Reshaping a minibinder for the phosphohistidine phosphatase SixA

We start with a 68-residue helical minibinder set against SixA, a phosphohistidine phosphatase from an unclassified member of the Elusimicrobiota. Every structure and binding effect described here is predicted by computer, not measured in a laboratory.

Target sequence, possibly one domain of the protein: MHQNRQNARHGPDQGYDLVFLRHGHALSTGEAGVLRDCDRPLSERGAAQARKTAIRLKQAGFLPELIIASPFSRAATTADIAAEIFPGARRLGSAALSDGDAAGVLKLLAGAALRPGAGLLLVGHQPLLGFLAGRVMIREAFPLAPAGFVRINTNSDGFAPDPAATLTEFYTPAGNIF

Starting binder: FEELLRYIKDDNVRRRAESLYERARGTPAGREFLKYFYYTLYIDNDGDLSAVDDDEVRMFVRFYERLN

Co-folded model of the target and the binder:
């Protein structure tokens, strides 16, 4: 729909609605009895955090068309919980989120072919998520807590730095030190 | 930041974090990254840096190394 991109970018109400969500609190490898970092599971606290956070986003009017998650257990499970709250969203996994590959994530976002005004939920890790959110906002990286998020409205269909981007919310779950 | 380095258990991860510290401390942008690194781990551990997980440190170190 080559013509629609140009026409659909009128006004701020038609901007892309991005949420950069850090996975919930996870057990250490020792606590869980697993050998690899990628297998660290969400704790019970982390799962509860993720659910409350997704409900908060729904109540604030967030409606993702697409959920993209790191394949690491703690992020994938956080995304599964979010998908229960947002059952109409498409699902993808990307190792770029687990690898800290900023260029890979940006390439994935550019290729996603989202509709104008679409919601997108990224579920992953620090430092990459806070860094990417800062990049879009042309600001310092956001120090995300477990199950915390940054929600941004941007008109850039490539999710490049946008001087007109607005910060909708920077949320830290209760019980975390700010 | 130096306090954090003392709690890293894996020798390889600690040496890489030390190298990151020495490079980053010399520039304004690097010092901002050190704050981001420190604050994220501080929040993760509810202010108890003795509980820091080397795997979380490794994610920051790898990210810095990819960018620099």
């Amino acid at each position: 729909m080559h013509q629609n991109r140009q026409n659909a970018r009128h006004g701020p109400d038609q901007g892309y609605d991005l949420v950069f969500l850090r996975h919930g609190h996870a057990l250490s490898t020792g606590e869980a009895g697993v050998l690899r970092d990628c297998d660290r599971p969400l704790s019970e606290r982390g799962a509860a955090q993720a659910r409350k956070t997704a409900i908060r986003l729904k109540q604030a009017g967030f409606l993702p068309e697409l959920i993209i998650a790191s394949p690491f257990s703690r992020a994938a499970t956080t995304a599964d919980i979010a998908a229960e709250i947002f059952p109409g969203a498409r699902r993808l996994g990307s190792a770029a989120l687990s690898d800290g590959d900023a260029a890979g994530v940006l390439k994935l976002l550019a290729g996603a072919a989202l509709r104008p005004g679409a919601g997108l939920l990224l579920v992953g890790h620090q430092p990459l998520l806070g860094f990417l959110a800062g990049r879009v906002m042309i600001r310092e990286a956001f120090p995300l807590a477990p199950a915390g998020f940054v929600r941004i409205n941007t008109n850039s269909d490539g999710f490049a730095p946008d001087p007109a981007a607005t910060l909708t919310e920077f949320y830290t779950p209760a019980g975390n030190i700010f | 930041f130096e306090e954090l380095l003392r709690y890293i258990k894996d020798d390889n991860v600690r040496r890489r974090a030390e190298s990151l510290y020495e490079r980053a401390r010399g520039t304004p942008a690097g010092r901002e990254f050190l704050k981001y690194f420190y604050y994220t781990l501080y929040i993760d551990n509810d202010g108890d840096l003795s509980a820091v997980d080397d795997d979380e440190v490794r994610m920051f170190v790898r990210f810095y190394e990819r960018l620099n």

The binder presents mainly its third and fourth helices. Its Y36 lies along target Q126, P127, G130 and A141 to P143, while its F60, F63 and L67 cover neighboring parts of the stretch from Q126 to F131. Binder D44, D53 and E56 form salt bridges in the region of target R22 and R40, and binder R66 pairs with target D101. Each step makes one or more replacements in the running best, which is initially this design.

Problem: In step 1, what do Y42L, F63N and R66L do together?

Solution: The variant comes out far behind in the prediction, with no reliable placement on the target. Binder Y42 had rested against target I177, F63 against G100, P127, L128 and F131, and R66 had paired with D101. A small polar asparagine seems a poor match for that greasy patch, and leucine cannot form a salt bridge, but the effects cannot be separated.

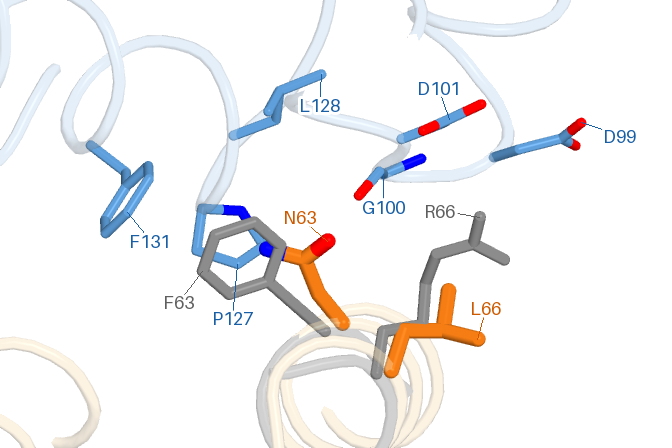
F63N and R66L overlaid on the earlier pose near target G100, D101, P127, L128 and F131, with old side chains gray, new ones orange and target residues blue. Here and below, any dashes link polar atoms that lie close in one sampled model; the text follows the consensus of the predictions, so the two can differ.

Problem: Step 2 exchanges one aromatic for another with Y42F and F63Y. How does it fare?

Solution: It falls far behind in the prediction. Both new rings keep their predecessors' neighbors, but contacts shift around target F131. Binder F33 and Y36 now lean on it, while L67 loses touch and Y36 gives up its hydrogen bond to the F131 backbone. The hydroxyl added at 63 may be unwelcome in nonpolar surroundings, though Y42F could also contribute.

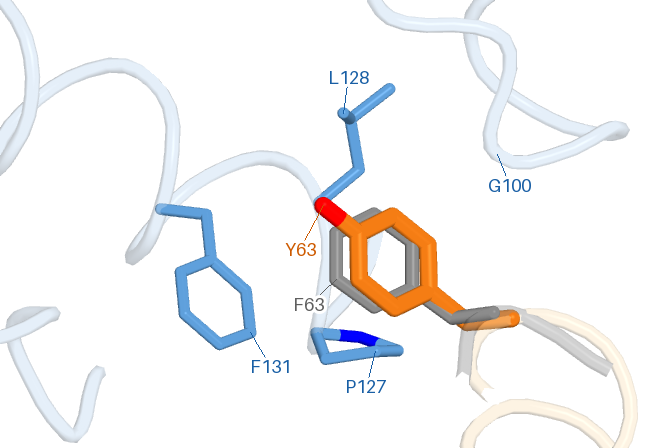
F63Y beside target G100, P127, L128 and F131.

Problem: What happens in step 3, with M59F and F63W?

Solution: The pair lands far behind in the prediction, and its position on the target is uncertain. Binder M59 had touched target H125, and F63 already met several residues. Two bulkier side chains a helical turn apart may crowd this face.

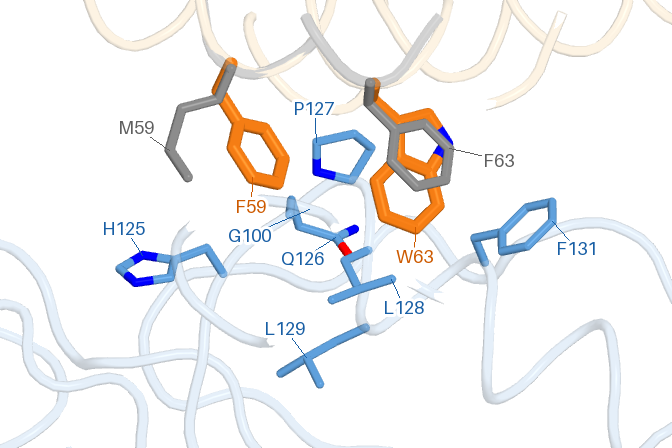
F63W and M59F overlaid on the earlier pose near target G100, H125, P127, L128 and F131.

Problem: Step 4 removes a hydroxyl with Y36F. What follows?

Solution: In the prediction, the variant comes out far behind. The tyrosine had hydrogen bonds to target Q126 and the backbone of P127, G130 and F131. Phenylalanine loses these and touches only Q126, P127, A141 and P143. Binder D53 and E56 also lose their salt bridges to target R40, so the cost in this design may reflect a wider shift in how the binder sits.

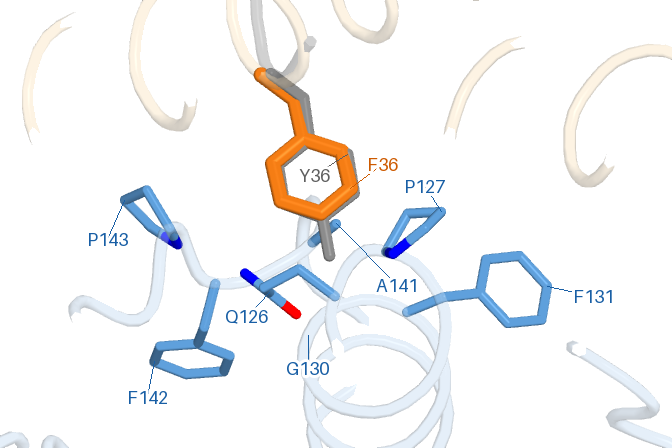
Y36F among target Q126, P127, G130, F131 and A141 to P143.

Problem: What is the effect of E32Q in step 5?

Solution: It comes out behind in the prediction. Binder E32 sits near target E140, and the neutral glutamine, which only grazes E140, should ease the repulsion. However, binder D53 and E56 again let go of target R40, which may outweigh any local relief.

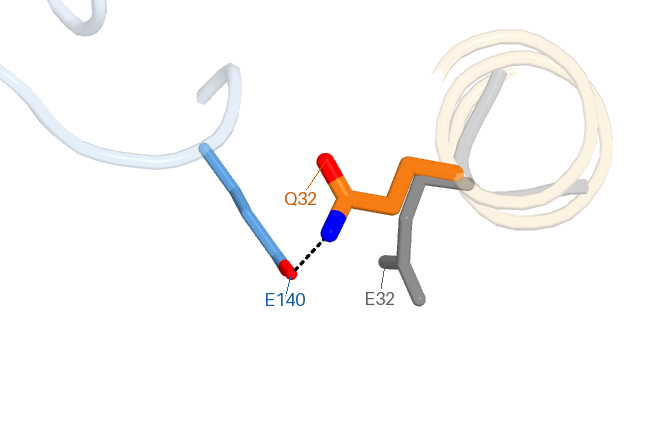
E32Q next to target E140.

Problem: Step 6 combines E56M and R66P. Where does that leave the design?

Solution: It ends up far behind in the prediction, without a dependable binding pose. Methionine cannot reproduce the salt bridges from binder E56 to target R22 and R40. Proline removes the charge facing target D101 and tends to disrupt helices. Either could be responsible.

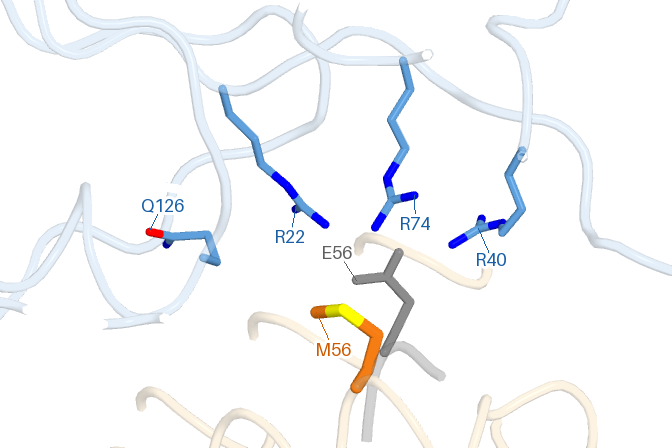
E56M near target R22, R40, R74 and Q126.

Problem: In step 7, how does R25K compare?

Solution: It comes out about level in the prediction, and the starting design remains the running best. This position on the binder's second helix makes no lasting contact with the target as either residue, and the positive charge is preserved.

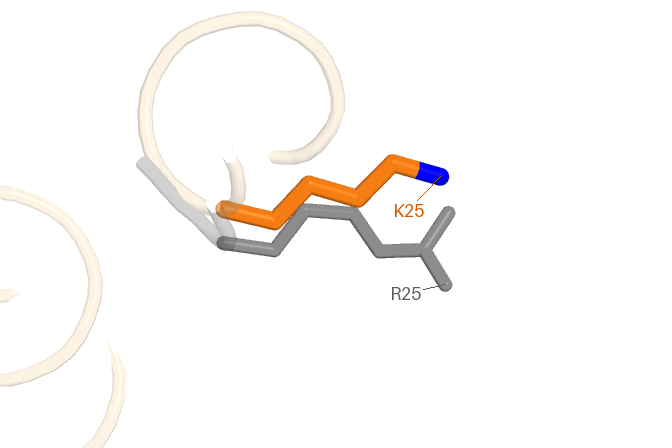
R25K, with no target residue near enough to draw.

Problem: What do D44W and F60N bring in step 8?

Solution: They put the variant far behind in the prediction, and no clear docking emerges. Binder D44 had paired with target R22, and F60 had covered Q126 and P127. Trading a charge partner for a bulky ring, and a contacting ring for a small amide, plausibly spoils both spots.

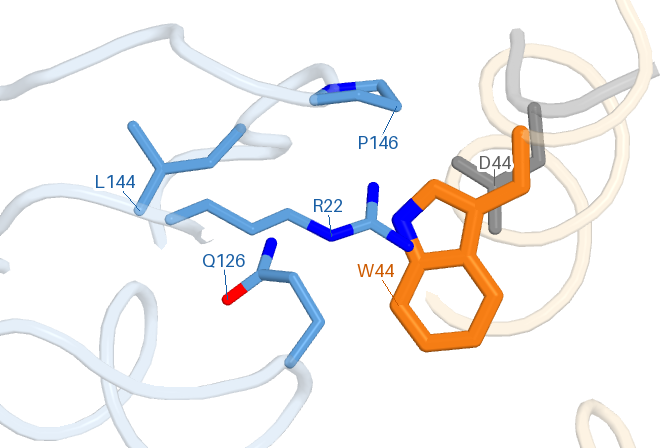
D44W overlaid on the earlier pose near target R22, Q126, L144 and P146.

Problem: Step 9 tries Y36W, E56D and L67D. How does the trio do?

Solution: The prediction leaves it far behind, with no trustworthy pose. Tryptophan may be too large for the space binder Y36 occupies beside target P127 and G130, and D67 puts a charge where leucine met target F131. E56D shortens a partner of target R22 and R40 but keeps its charge. No single replacement can be blamed.

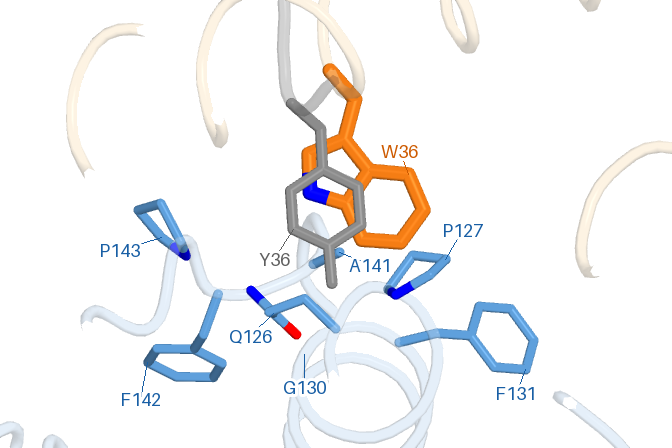
Y36W beside target Q126, P127, G130, F131 and A141 to P143.

Problem: What does E32F do in step 10?

Solution: It comes out far behind in the prediction. The ring removes the like charge beside target E140 and settles against E140 and A141. Meanwhile, binder Y36 loses its hydrogen bond to the target's G130 backbone, I43 leaves target A145, and D53 parts from target R40. The new contact seems to come at the expense of the wider fit.

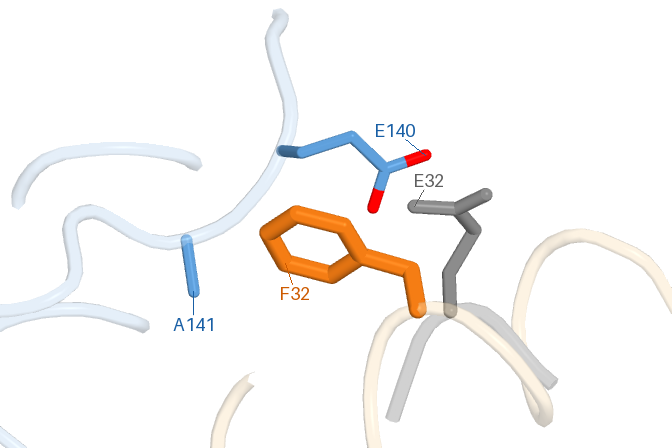
E32F against target E140 and A141.

Problem: Step 11 enlarges a ring with F60W. What is the result?

Solution: The variant comes out ahead in the prediction and becomes the running best. Tryptophan lies against target Q126 and P127 just as phenylalanine did, and binder M59 gains a contact with target F72. The broader ring probably covers this surface more fully and may help seat its neighbor. With only one replacement, the gain belongs to F60W.

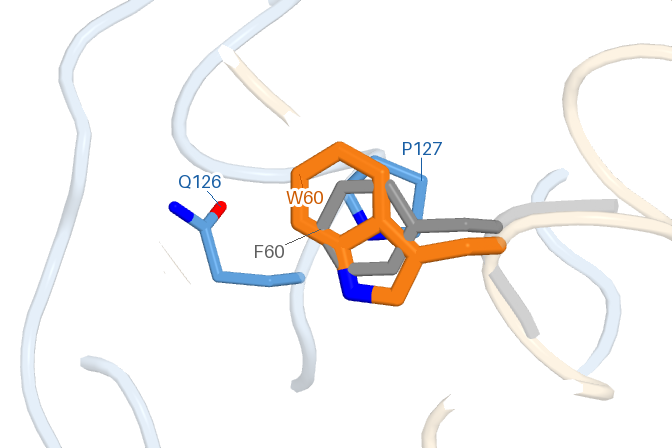
F60W against target Q126 and P127.

Problem: With W60 in place, how do E56Q, W60Y and F63Y fare in step 12?

Solution: Together they fall far behind in the prediction, and the binder finds no convincing position. In the running best, binder E56 pairs with target R22, R40 and R74, and glutamine removes that charge. The tyrosines shrink the ring over target Q126 and P127 and bring a hydroxyl toward L128 and F131. Each is a plausible cost.

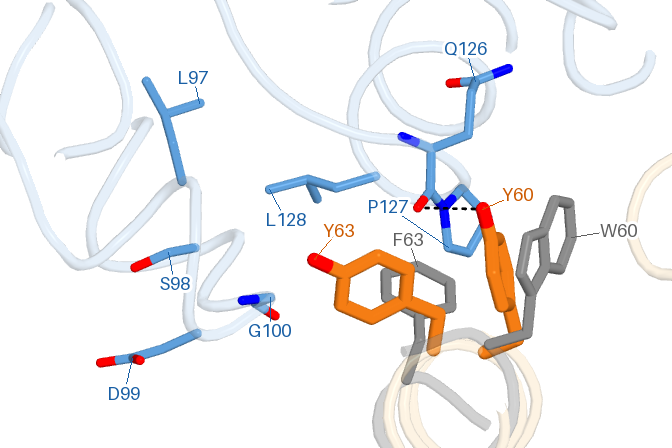
F63Y and W60Y near target G100, Q126, P127 and L128.

Problem: Step 13 replaces two acids through D53L and D55A. What comes of it?

Solution: This variant is far behind in the prediction. Binder A55 still touches target D37 and is free of the like-charge repulsion, but L53 only brushes target R40, where aspartate had made a salt bridge. That loss is the likelier cause, although neither replacement is tested alone.

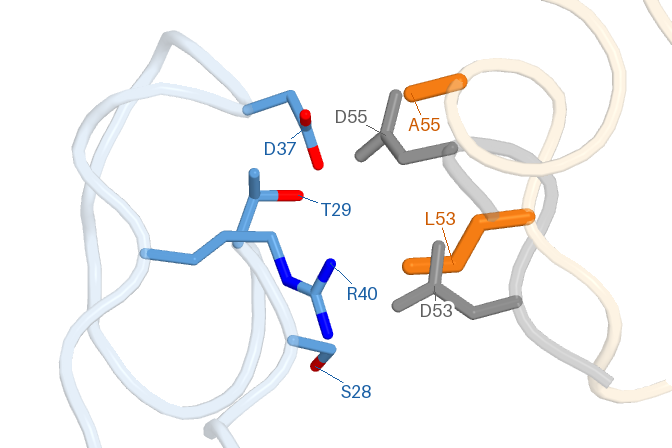
D55A and D53L near target S28, T29, D37 and R40.

Problem: In step 14, what do Y42R and D46E change?

Solution: The pair comes out ahead in the prediction, and both join W60 in the running best. By now binder Y42 has no persistent target contact, and arginine has none either. Binder D46 had skimmed target N176 and I177, whereas E46 skims G175. These faint contacts do not explain the gain.

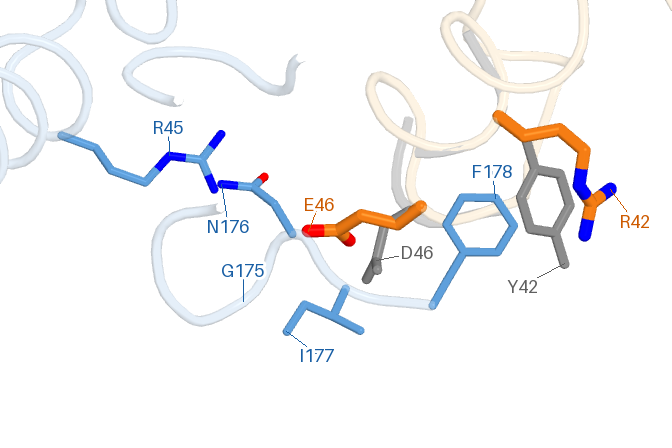
D46E and Y42R near target R45 and G175 to F178.

Problem: How does step 15 go, with E32D, E56K and R66M?

Solution: It finishes behind in the prediction. Binder D32 still faces the negative charge of target E140, now touching it, and M66 rests on target D101 as arginine did. K56 turns salt bridges with target R22 and R40 into repulsion near R22. Binder M59 gains target P127, but D53 loses R40 and D55 moves off D37. The charge reversal is the leading suspect.

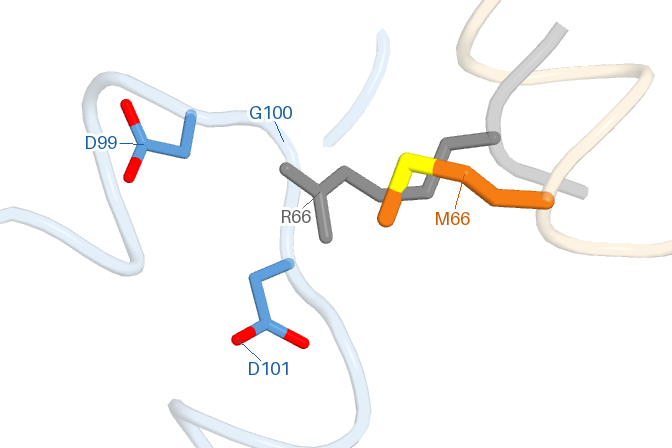
R66M beside target D99, G100 and D101.

Problem: Step 16 brings Y36F, N45T and E56D together. How does it compare?

Solution: It comes out ahead in the prediction, and all three replacements enter the running best. Binder F36 gives up the tyrosine's hydrogen bonds but keeps its other contacts, including target G130 and F142, which slipped away in step 4. Binder D56 holds target R40 while releasing R22, and binder position 45 has no stable contact before or after. The hydroxyl at 36 thus appears dispensable in this setting, perhaps because the ring stays seated, but no one replacement can take the credit.

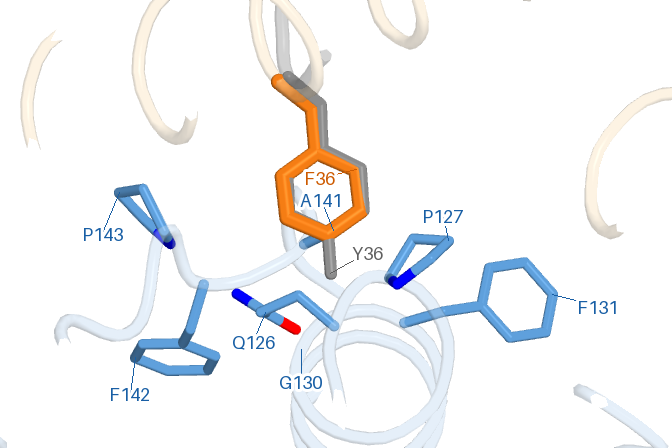
Y36F in step 16, among target Q126, P127, G130, F131 and A141 to P143.

Problem: What about F36K, R42Q and R66Q in step 17?

Solution: The prediction puts them far behind, with the binder's placement unresolved. Lysine brings a flexible, charged chain to where the ring met target P127, G130 and A141 to P143, and Q66 cannot form a salt bridge with target D101. Both seem likelier causes than R42Q, since binder R42 had no regular target contact.

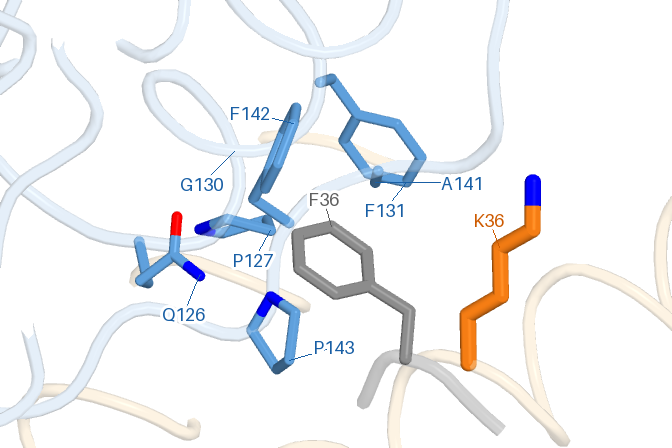
F36K near target Q126, P127, G130, F131 and A141 to P143.

The overall best is the design from step 16, carrying Y36F, Y42R, N45T, D46E, E56D and F60W. It comes out far ahead of the start in the prediction, with a confidently modelled interface in which binder E46 also forms a salt bridge with target R45.

Final binder: FEELLRYIKDDNVRRRAESLYERARGTPAGREFLKFFYYTLRIDTEGDLSAVDDDDVRMWVRFYERLN

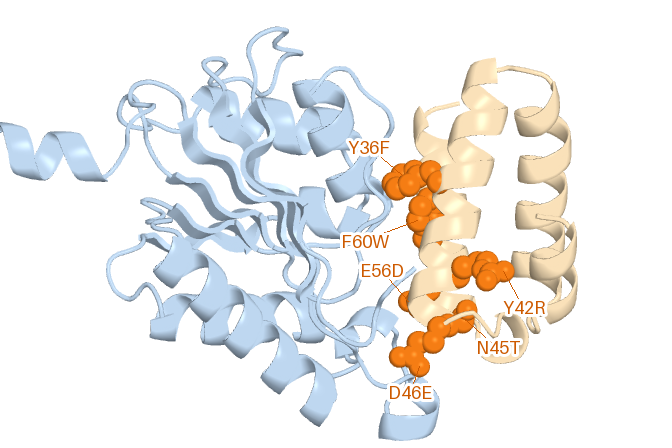
The final complex, with the target pale blue, the binder pale orange and side chains that differ from the start as orange spheres.

For this target, the predictions favor an aromatic core over Q126 to F131 and A141 to P143. Binder position 36 suits tyrosine or, in the right company, phenylalanine. Position 60 does best with tryptophan, and 63 is best left as phenylalanine, since every variant that changes it falls far behind, though always alongside other replacements. Binder M59 and L67 add nonpolar contacts with target F72 and F131.

Around that core, the predictions favor acids at binder 44, 53 and 56 facing target R22 and R40, glutamate at 46 near target R45, and arginine at 66 facing target D101. They argue against small polar or charged residues in the core, extra bulk at 59 and 63 together, and neutralizing or reversing the acids that meet R40. Nor do they reward removing the like charges at binder 32 and 55, since each such variant also loses a salt bridge to target R40.